A glutamate on one of the target's helices sits where two loops of the binder meet, with CDR1 and CDR3 both resting against it. The target is a DUF4258 domain-containing protein from Chloroflexota, possibly one domain of a longer chain, and the binder is a 125-residue nanobody. All structures and binding effects described here are computed, and none has been measured.

Target sequence: MSANLVITDHARQRMARRNVSKQQLSFILEHGEETHCAGARLVHLRRKDIPEPLRRVDKFARLEGVTVVLSSDSPTVMTVWRNRRHGLRRIRDKPRYSC

Starting nanobody: QVQLVESGGGSVQAGGSLRLSCAASGYGTYPLAMGWFRQAPGKEREGVAALKLITEDTYYADSVKGRFTVSLDNAKNTVYLQMNSLKPEDTALYYCAARRSSSLGYLDPEYYEYWGQGTQVTVSA

A model of the two together, with the target as the first chain:
């Protein structure tokens, strides 16, 4: 089984809809905190996970609160969730991955 | 753990070409970059070429620019090193390596966490 990361067509569509580029995806996977849940691996980017100089750069600061969902069985990006703090429309509920 | 398997090494006359392959396997850790490194007898291991897996950005040592190309085959999840116009100075044990580190320095072996066993490339005059 290959360890190289795969991005599904569904995940690419979700990234486009939520304005998450490949560079931003890579950033989240490099810096985010991974949590294992039944059926999935979640990589979540908190504000403290963003290096201080980059917190002032909109491209990276806007990634606070984004979660990348990986398959537990393979290195496959299944989808991304994007939640905003300032009252913007919330992206789909994630509690089905109870941890 | 990520396991890396290199293939494609061998002997070739100067001016010739070889293509090295590196397949990454394993579970629980997904690399974000892969690189090719080489070590000749009596010398330190040096970076040759590297590729970021998500963006496919590439990096090359000055000594190989224009001659070597690193690439990713998404369908096979394999990284290649195409080596053209080979010189005797390219003779070395070539290693595939993988990393998740966020540091710059994609040709710096200190930032690579997983290593293959190496494949020998010998270029005769």
């Amino acid at each position: 089984m290959s360890a190289n990361l795969v991005i599904t067509d569904h995940a690419r569509q979700r990234m486009a809809r939520r304005n998450v580029s490949k560079q931003q995806l890579s950033f989240i996977l490099e810096h985010g905190e991974e949590t294992h849940c039944a059926g999935a691996r979640l990589v979540h980017l908190r504000r403290k996970d963003i290096p201080e100089p980059l917190r002032r750069v909109d491209k990276f600061a806007r990634l606070e609160g984004v979660t990348v969902v990986l398959s537990s069985d393979s290195p496959t990006v299944m989808t991304v969730w994007r939640n905003r703090r300032h009252g913007l429309r919330r992206i789909r509920d994630k509690p089905r991955y109870s941890c | 753990q990520v396991q890396l398997v290199e293939s494609g090494g061998g002997s070739v006359q100067a001016g010739g070409s070889l293509r090295l392959s590196c397949a990454a396997s394993g579970y629980g850790t997904y690399p974000l970059a892969m690189g090719w490194f080489r070590q000749a007898p009596g010398k330190e291991r040096e970076g040759v070429a590297a590729l970021k897996l998500i963006t496919e950005d590439t990096y090359y040592a000055d000594s190989v620019k224009g001659r070597f190309t690193v690439s990713l085959d998404n369908a096979k999840n394999t990284v290649y090193l195409q080596m053209n116009s080979l010189k005797p100075e390219d003779t070395a044990l070539y290693y595939c390596a993988a990393r998740r580190s966020s540091s710059l320095g994609y040709l710096d072996p200190e930032y690579y966490e997983y290593w293959g066993q190496g494949t020998q490339v010998t270029v005769s005059a």

Residues are numbered sequentially along each chain, not by an antibody scheme. That glutamate is the target's E30, touched by the binder's L32 and S102. Nearby, the binder's Y30 lies against target L5, L29, R41 and L70, while its I54 rests on target L5, K22, L25 and S26. CDR1 and the framework also hydrogen-bond to the target's N-terminus.

## Candidate 1: changes in CDR1 and CDR3

As long as G26->E/L32->F/R100->E/Y106->G is included, the binder is predicted to fall far behind the starting design. No reliable pose emerges. Binder G26 had a backbone hydrogen bond with target M1, and L32 lay against target L29 and E30. Phenylalanine may crowd that spot, and a glutamate at 100 may be repelled by target E30 and E34, but the mutations cannot be judged separately.

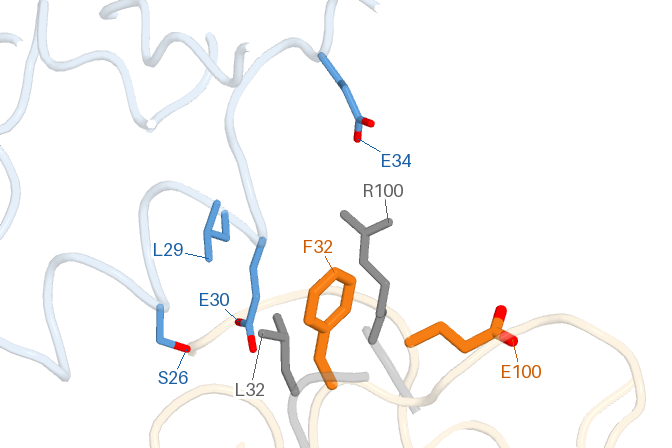
L32->F and R100->E near target S26, L29, E30 and E34, with old side chains in gray, new ones in orange and target residues in blue. These views use one predicted model apiece and draw its polar contacts as dashes; the text follows the consensus of the predictions, so the two can differ.

## Candidate 2: arginine at 30

If we introduce Y30->R, we see far looser predicted binding, and the complex can no longer be modelled with confidence. The tyrosine covered target L5, L29 and L70. Arginine probably fails because it brings a charge to this greasy patch, right beside the target's positive R41. We keep the starting design.

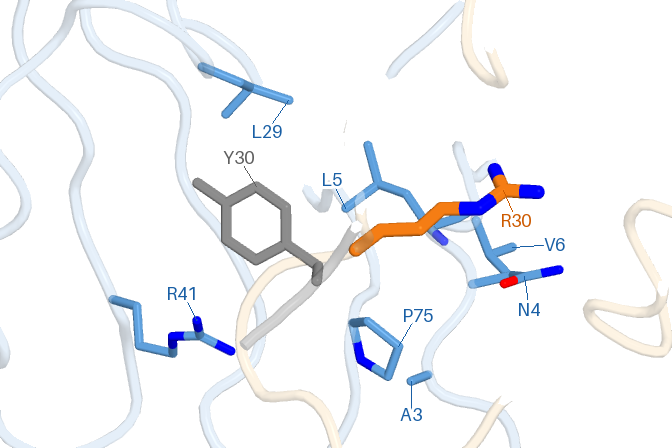
Y30->R, overlaid on the earlier pose, near target L5, L29 and R41.

## Candidate 3: changes in CDR2 and CDR3

In our computational screen, T58->A/S102->D is predicted to strengthen binding. Binder position 58 has no lasting contact either way. S102 rested on target E30 and H31, whereas D102 only grazes E30 in this model, and the binder's Y30 leaves target R41. These contacts do not explain the gain. Both mutations are carried forward in the best design so far.

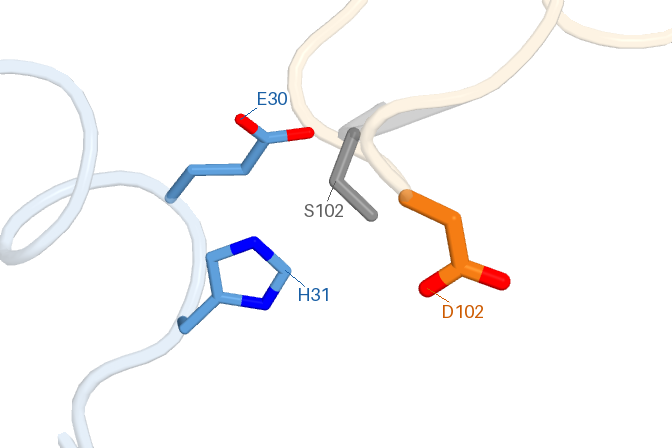
S102->D beside target E30 and H31.

## Candidate 4: lysine at 113

With E113->K included, the binder is expected to outbind the best design so far. Neither side chain at this CDR3 position stays in contact with the target. The charge reversal might act at a distance or through the loop's shape, but that is conjecture. We keep K113.

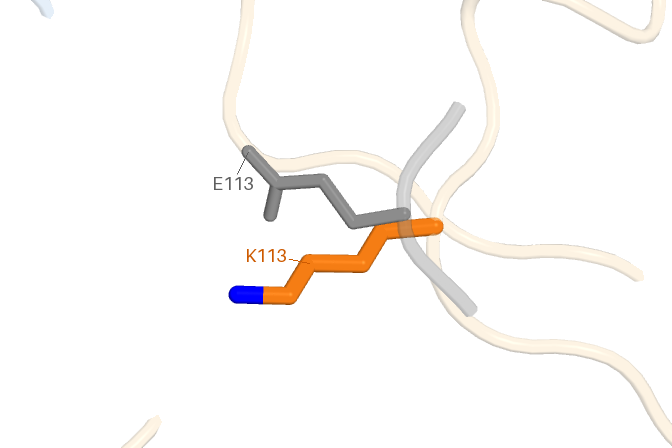
E113->K, with no target residue close enough to draw.

## Candidate 5: larger side chains in CDR1

If we introduce G28->F/P31->L, the models show looser binding. Binder F28 keeps the backbone hydrogen bond to target R41 and reaches S72 and D73, while L31 adds a backbone hydrogen bond with target A3. However, the binder's A24 loses its own bond to A3, and Y30 trades a contact with target P75 for a hydrogen bond to the L29 backbone. New contacts can come at the expense of old ones, and we discard the pair.

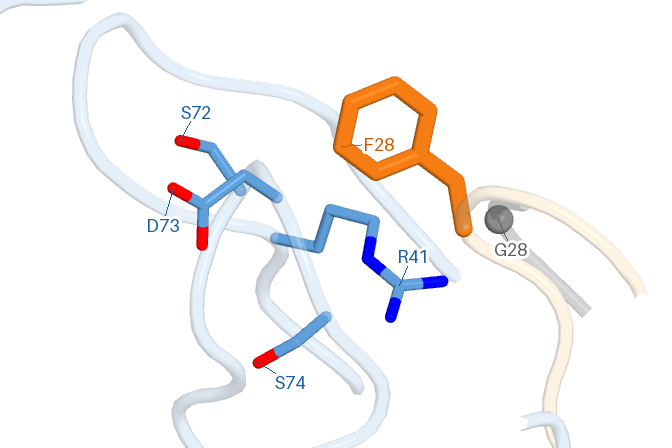
G28->F beside target R41, S72, D73 and S74.

## Candidate 6: lysine at 111

Our screen predicts that Y111->K strengthens binding. This CDR3 position has no stable contact before or after. Elsewhere, the backbone of binder K76 gains a hydrogen bond to target N4, while binder N77 stops resting on that residue. The benefit therefore seems indirect. K111 joins A58, D102 and K113 in the best design so far.

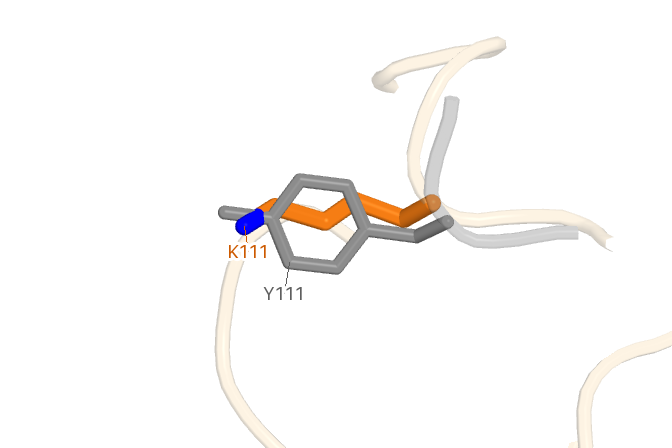
Y111->K, with no target residue within drawing range.

## Candidate 7: three CDR1 positions and 102

As long as G28->D/T29->Y/M34->Q/D102->Y is present, the binder is expected to bind far more weakly, with no dependable pose. In the best design so far, D102 now hydrogen-bonds to target S26 and, through its backbone, to E30. A bulky tyrosine may disrupt that arrangement. Binder G28 bonded to target R41, while T29 and M34 only brushed A3 and N4, and any of these mutations could contribute.

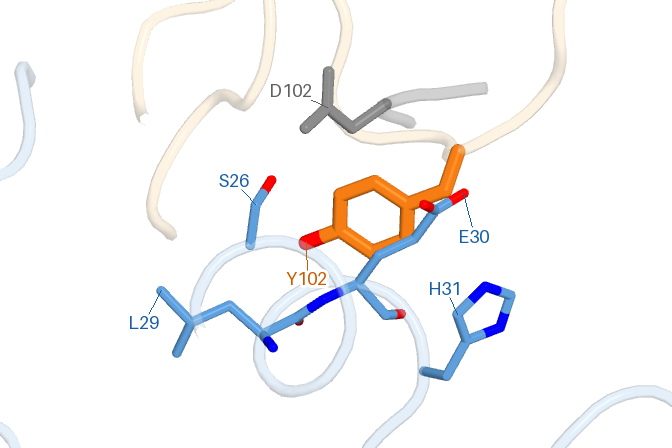
D102->Y, overlaid on the earlier pose, near target S26, L29, E30 and H31.

## Candidate 8: leucine at 31

If we introduce P31->L alone, predicted binding loosens. Leucine still rests on target A3 and, having the backbone NH that proline lacks, can hydrogen-bond to it. Binder Y30 bonds to the target's L29 backbone and R100 forms a salt bridge with target E34, but the link from K76 to target N4 disappears. Losing proline's rigidity may outweigh the gains in this setting, so P31 stays.

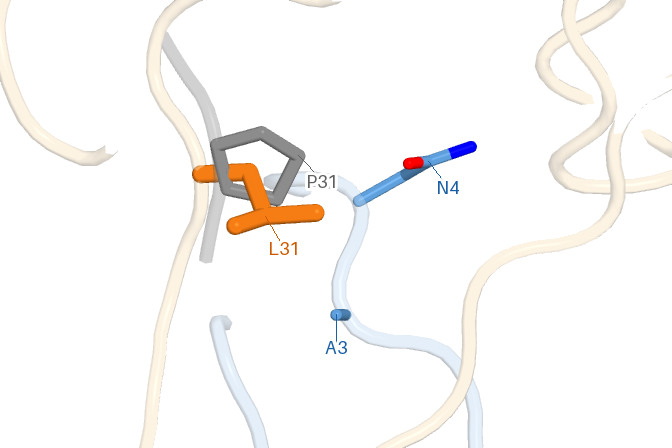
P31->L beside target A3 and N4.

## Candidate 9: positions 31 and 101

In the screen, P31->L/S101->A is predicted to weaken binding greatly. Binder L31 makes the same contacts as in candidate 8, and A101, like the serine, only skims target E30. Binder K76 again lets go of target N4, and Y30 also loses target P75. These small shifts hardly account for so large a drop, and we reject the pair.

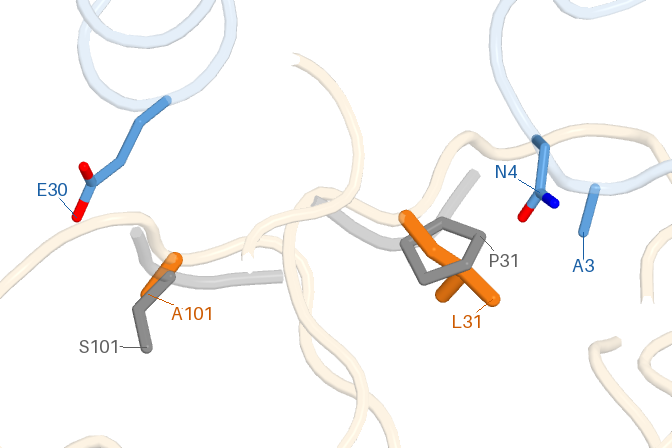
P31->L and S101->A with target A3, N4 and E30.

## Candidate 10: position 31 and three in CDR3

With P31->L/D102->S/L104->I/K113->E, the binder is predicted to trail the best design so far by a wide margin. Binder S102 merely rests on target E30, without the aspartate's hydrogen bonds, and L31 makes no backbone bond to target A3 here. Positions 104 and 113 stay off the interface. Two mutations undo changes we had kept, which plausibly contributes to the loss.

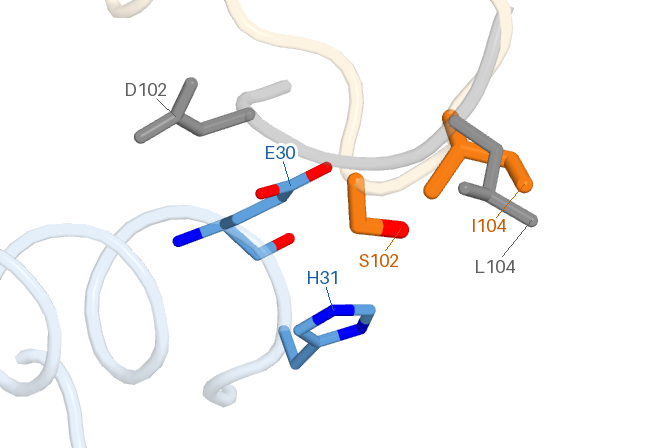
D102->S and L104->I near target E30 and H31, with the old binder overlaid on the new pose.

## Candidate 11: alanine at 101

If we introduce S101->A by itself, the prediction is looser binding. Both side chains make only glancing contact with target E30. At target N4, the hydrogen bond from binder K76 gives way to packing by N77. The serine hydroxyl may help organize CDR3 in this background, though the contacts do not show it. S101 stays.

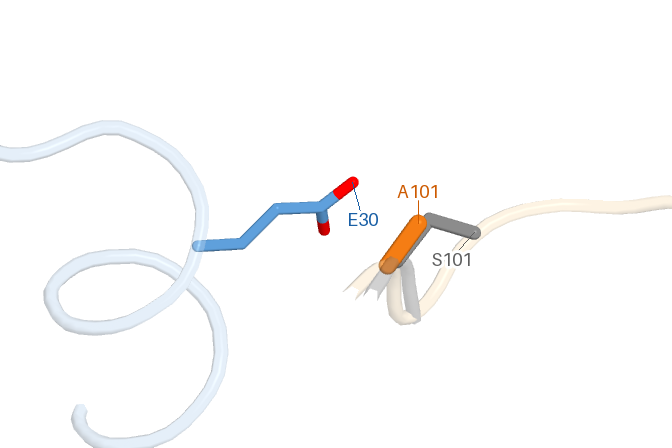
S101->A next to target E30.

## Candidate 12: aspartate at 110

Our screen predicts that E110->D leaves binding about unchanged. The mutation shortens a CDR3 side chain, keeps its charge and makes no lasting target contact, so a neutral result is reasonable. We retain E110.

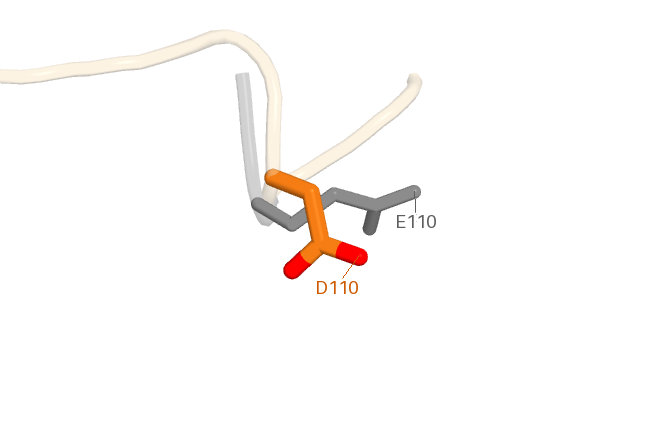
E110->D, with no target residue near enough to show.

## Candidate 13: tyrosine at 32

As long as L32->Y is included, the binder is expected to fall far short of the best design so far, and no trustworthy pose is found. Leucine fitted against target L29 and E30. Since candidate 1, with phenylalanine here, also lost its pose, the likely lesson is that this spot on the helix cannot accommodate an aromatic ring.

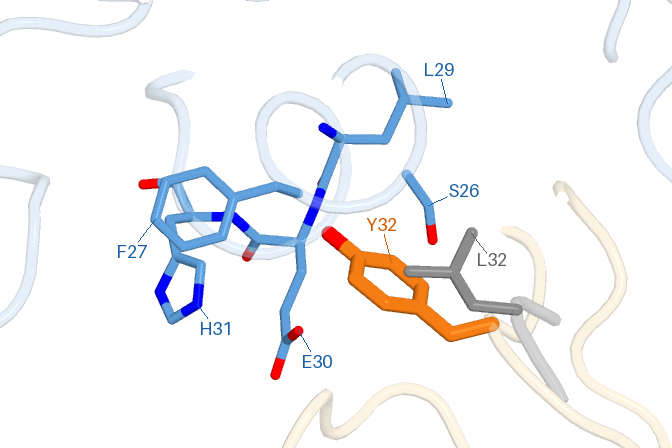
L32->Y, overlaid on the earlier pose, near target S26, L29, E30 and H31.

## Candidate 14: changes in all three CDRs

If we introduce Y30->R/I54->W/R100->K/S103->N, modelled binding becomes far looser and the pose uncertain. Y30->R was enough to do this in candidate 2. Tryptophan may also be too large for the space I54 fills among target L5, K22, L25 and S26, but this candidate cannot establish that. Binder R100 and S103 had only brushed target E30.

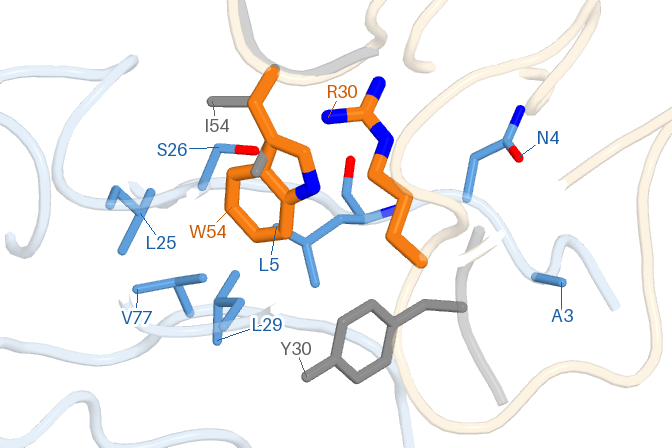
I54->W and Y30->R, overlaid on the earlier pose, near target L5, L25, S26 and L29.

## Candidate 15: glycine at 102

In our screen, D102->G is predicted to weaken binding. The hydrogen bonds from this position to target S26 and E30 vanish. Binder Y106 gains a bond to E30, and R100 pairs with target E34 but also approaches the like-charged R41. This single mutation suggests that the aspartate earns its place, perhaps by anchoring CDR3 to the helix, and we keep it.

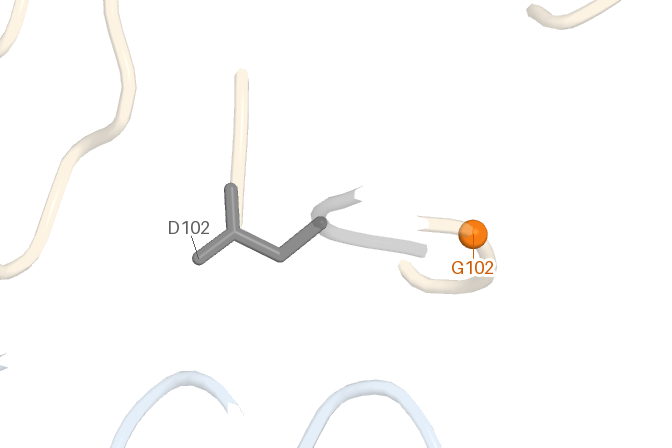
D102->G, with the old binder overlaid on the new pose and no target residue close enough to draw.

## Candidate 16: leucines and an alanine

With P31->L/I54->L/S101->A/Y106->L included, the binder is predicted to outbind the best design so far. Binder L54 keeps target L5, L25 and S26 but leaves K22, A101 now rests on target E30, and L106 makes no lasting contact. L31 bonds to the target's A3 backbone, again accompanied by the bonds from Y30 to target L29 and from R100 to target E34. Binder A24 and K76 lose their links to the N-terminus, and Y30 leaves target P75.

Candidate 9 had the same mutations at 31 and 101 and fared far worse, so I54->L, Y106->L or both must make the difference. Leucine's branching may seat CDR2 better, but neither mutation is tested alone. We keep all four.

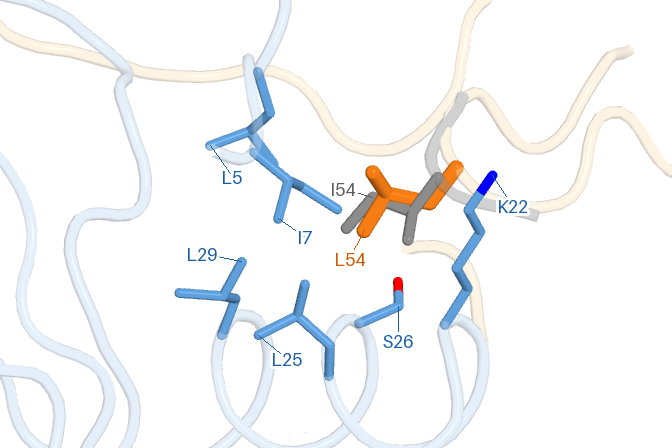
I54->L among target L5, I7, K22, L25, S26 and L29.

## What this target wants

Candidate 16 is the best design overall. It carries P31->L/I54->L/T58->A/S101->A/D102->S reversed from neither step, in full P31->L/I54->L/T58->A/S101->A/S102->D/Y106->L/Y111->K/E113->K relative to the start, and is predicted to bind far better, with a confidently modelled interface.

Final nanobody: QVQLVESGGGSVQAGGSLRLSCAASGYGTYLLAMGWFRQAPGKEREGVAALKLLTEDAYYADSVKGRFTVSLDNAKNTVYLQMNSLKPEDTALYYCAARRADSLGLLDPEKYKYWGQGTQVTVSA

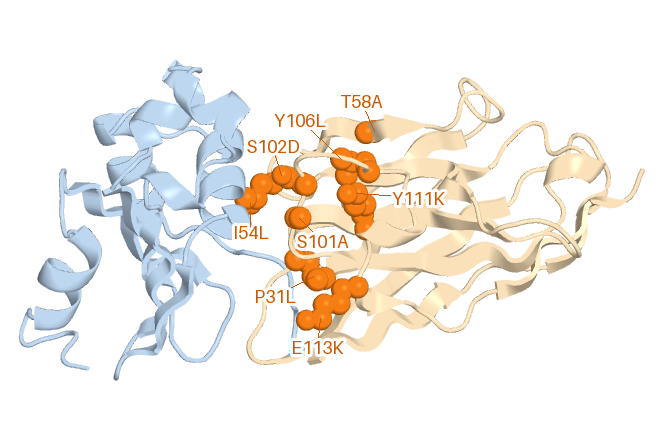
The final complex, with the target in pale blue, the binder in pale orange and side chains that differ from the start as orange spheres.

The predictions favor hydrophobic cover for the target's L5, L25, L29 and L70: tyrosine at binder position 30, leucine at 32, and leucine or isoleucine at 54. Along the helix they favor aspartate at 102, bonding to target S26 despite the nearby negative E30. In the final model, binder S103 also bonds to E30 and R100 pairs with target E34. Binder G26, L31 and N77 hold the target's N-terminus, and the backbone of G28 bonds to target R41. Away from the interface, lysines at 111 and 113 are favored for reasons the contacts leave open.

The predictions argue against arginine at 30, aromatic rings at 32 and stripping the side chain from 102. Leucine at 31 and alanine at 101 are each disfavored alone, and appear in an improved design only alongside the leucines at 54 and 106.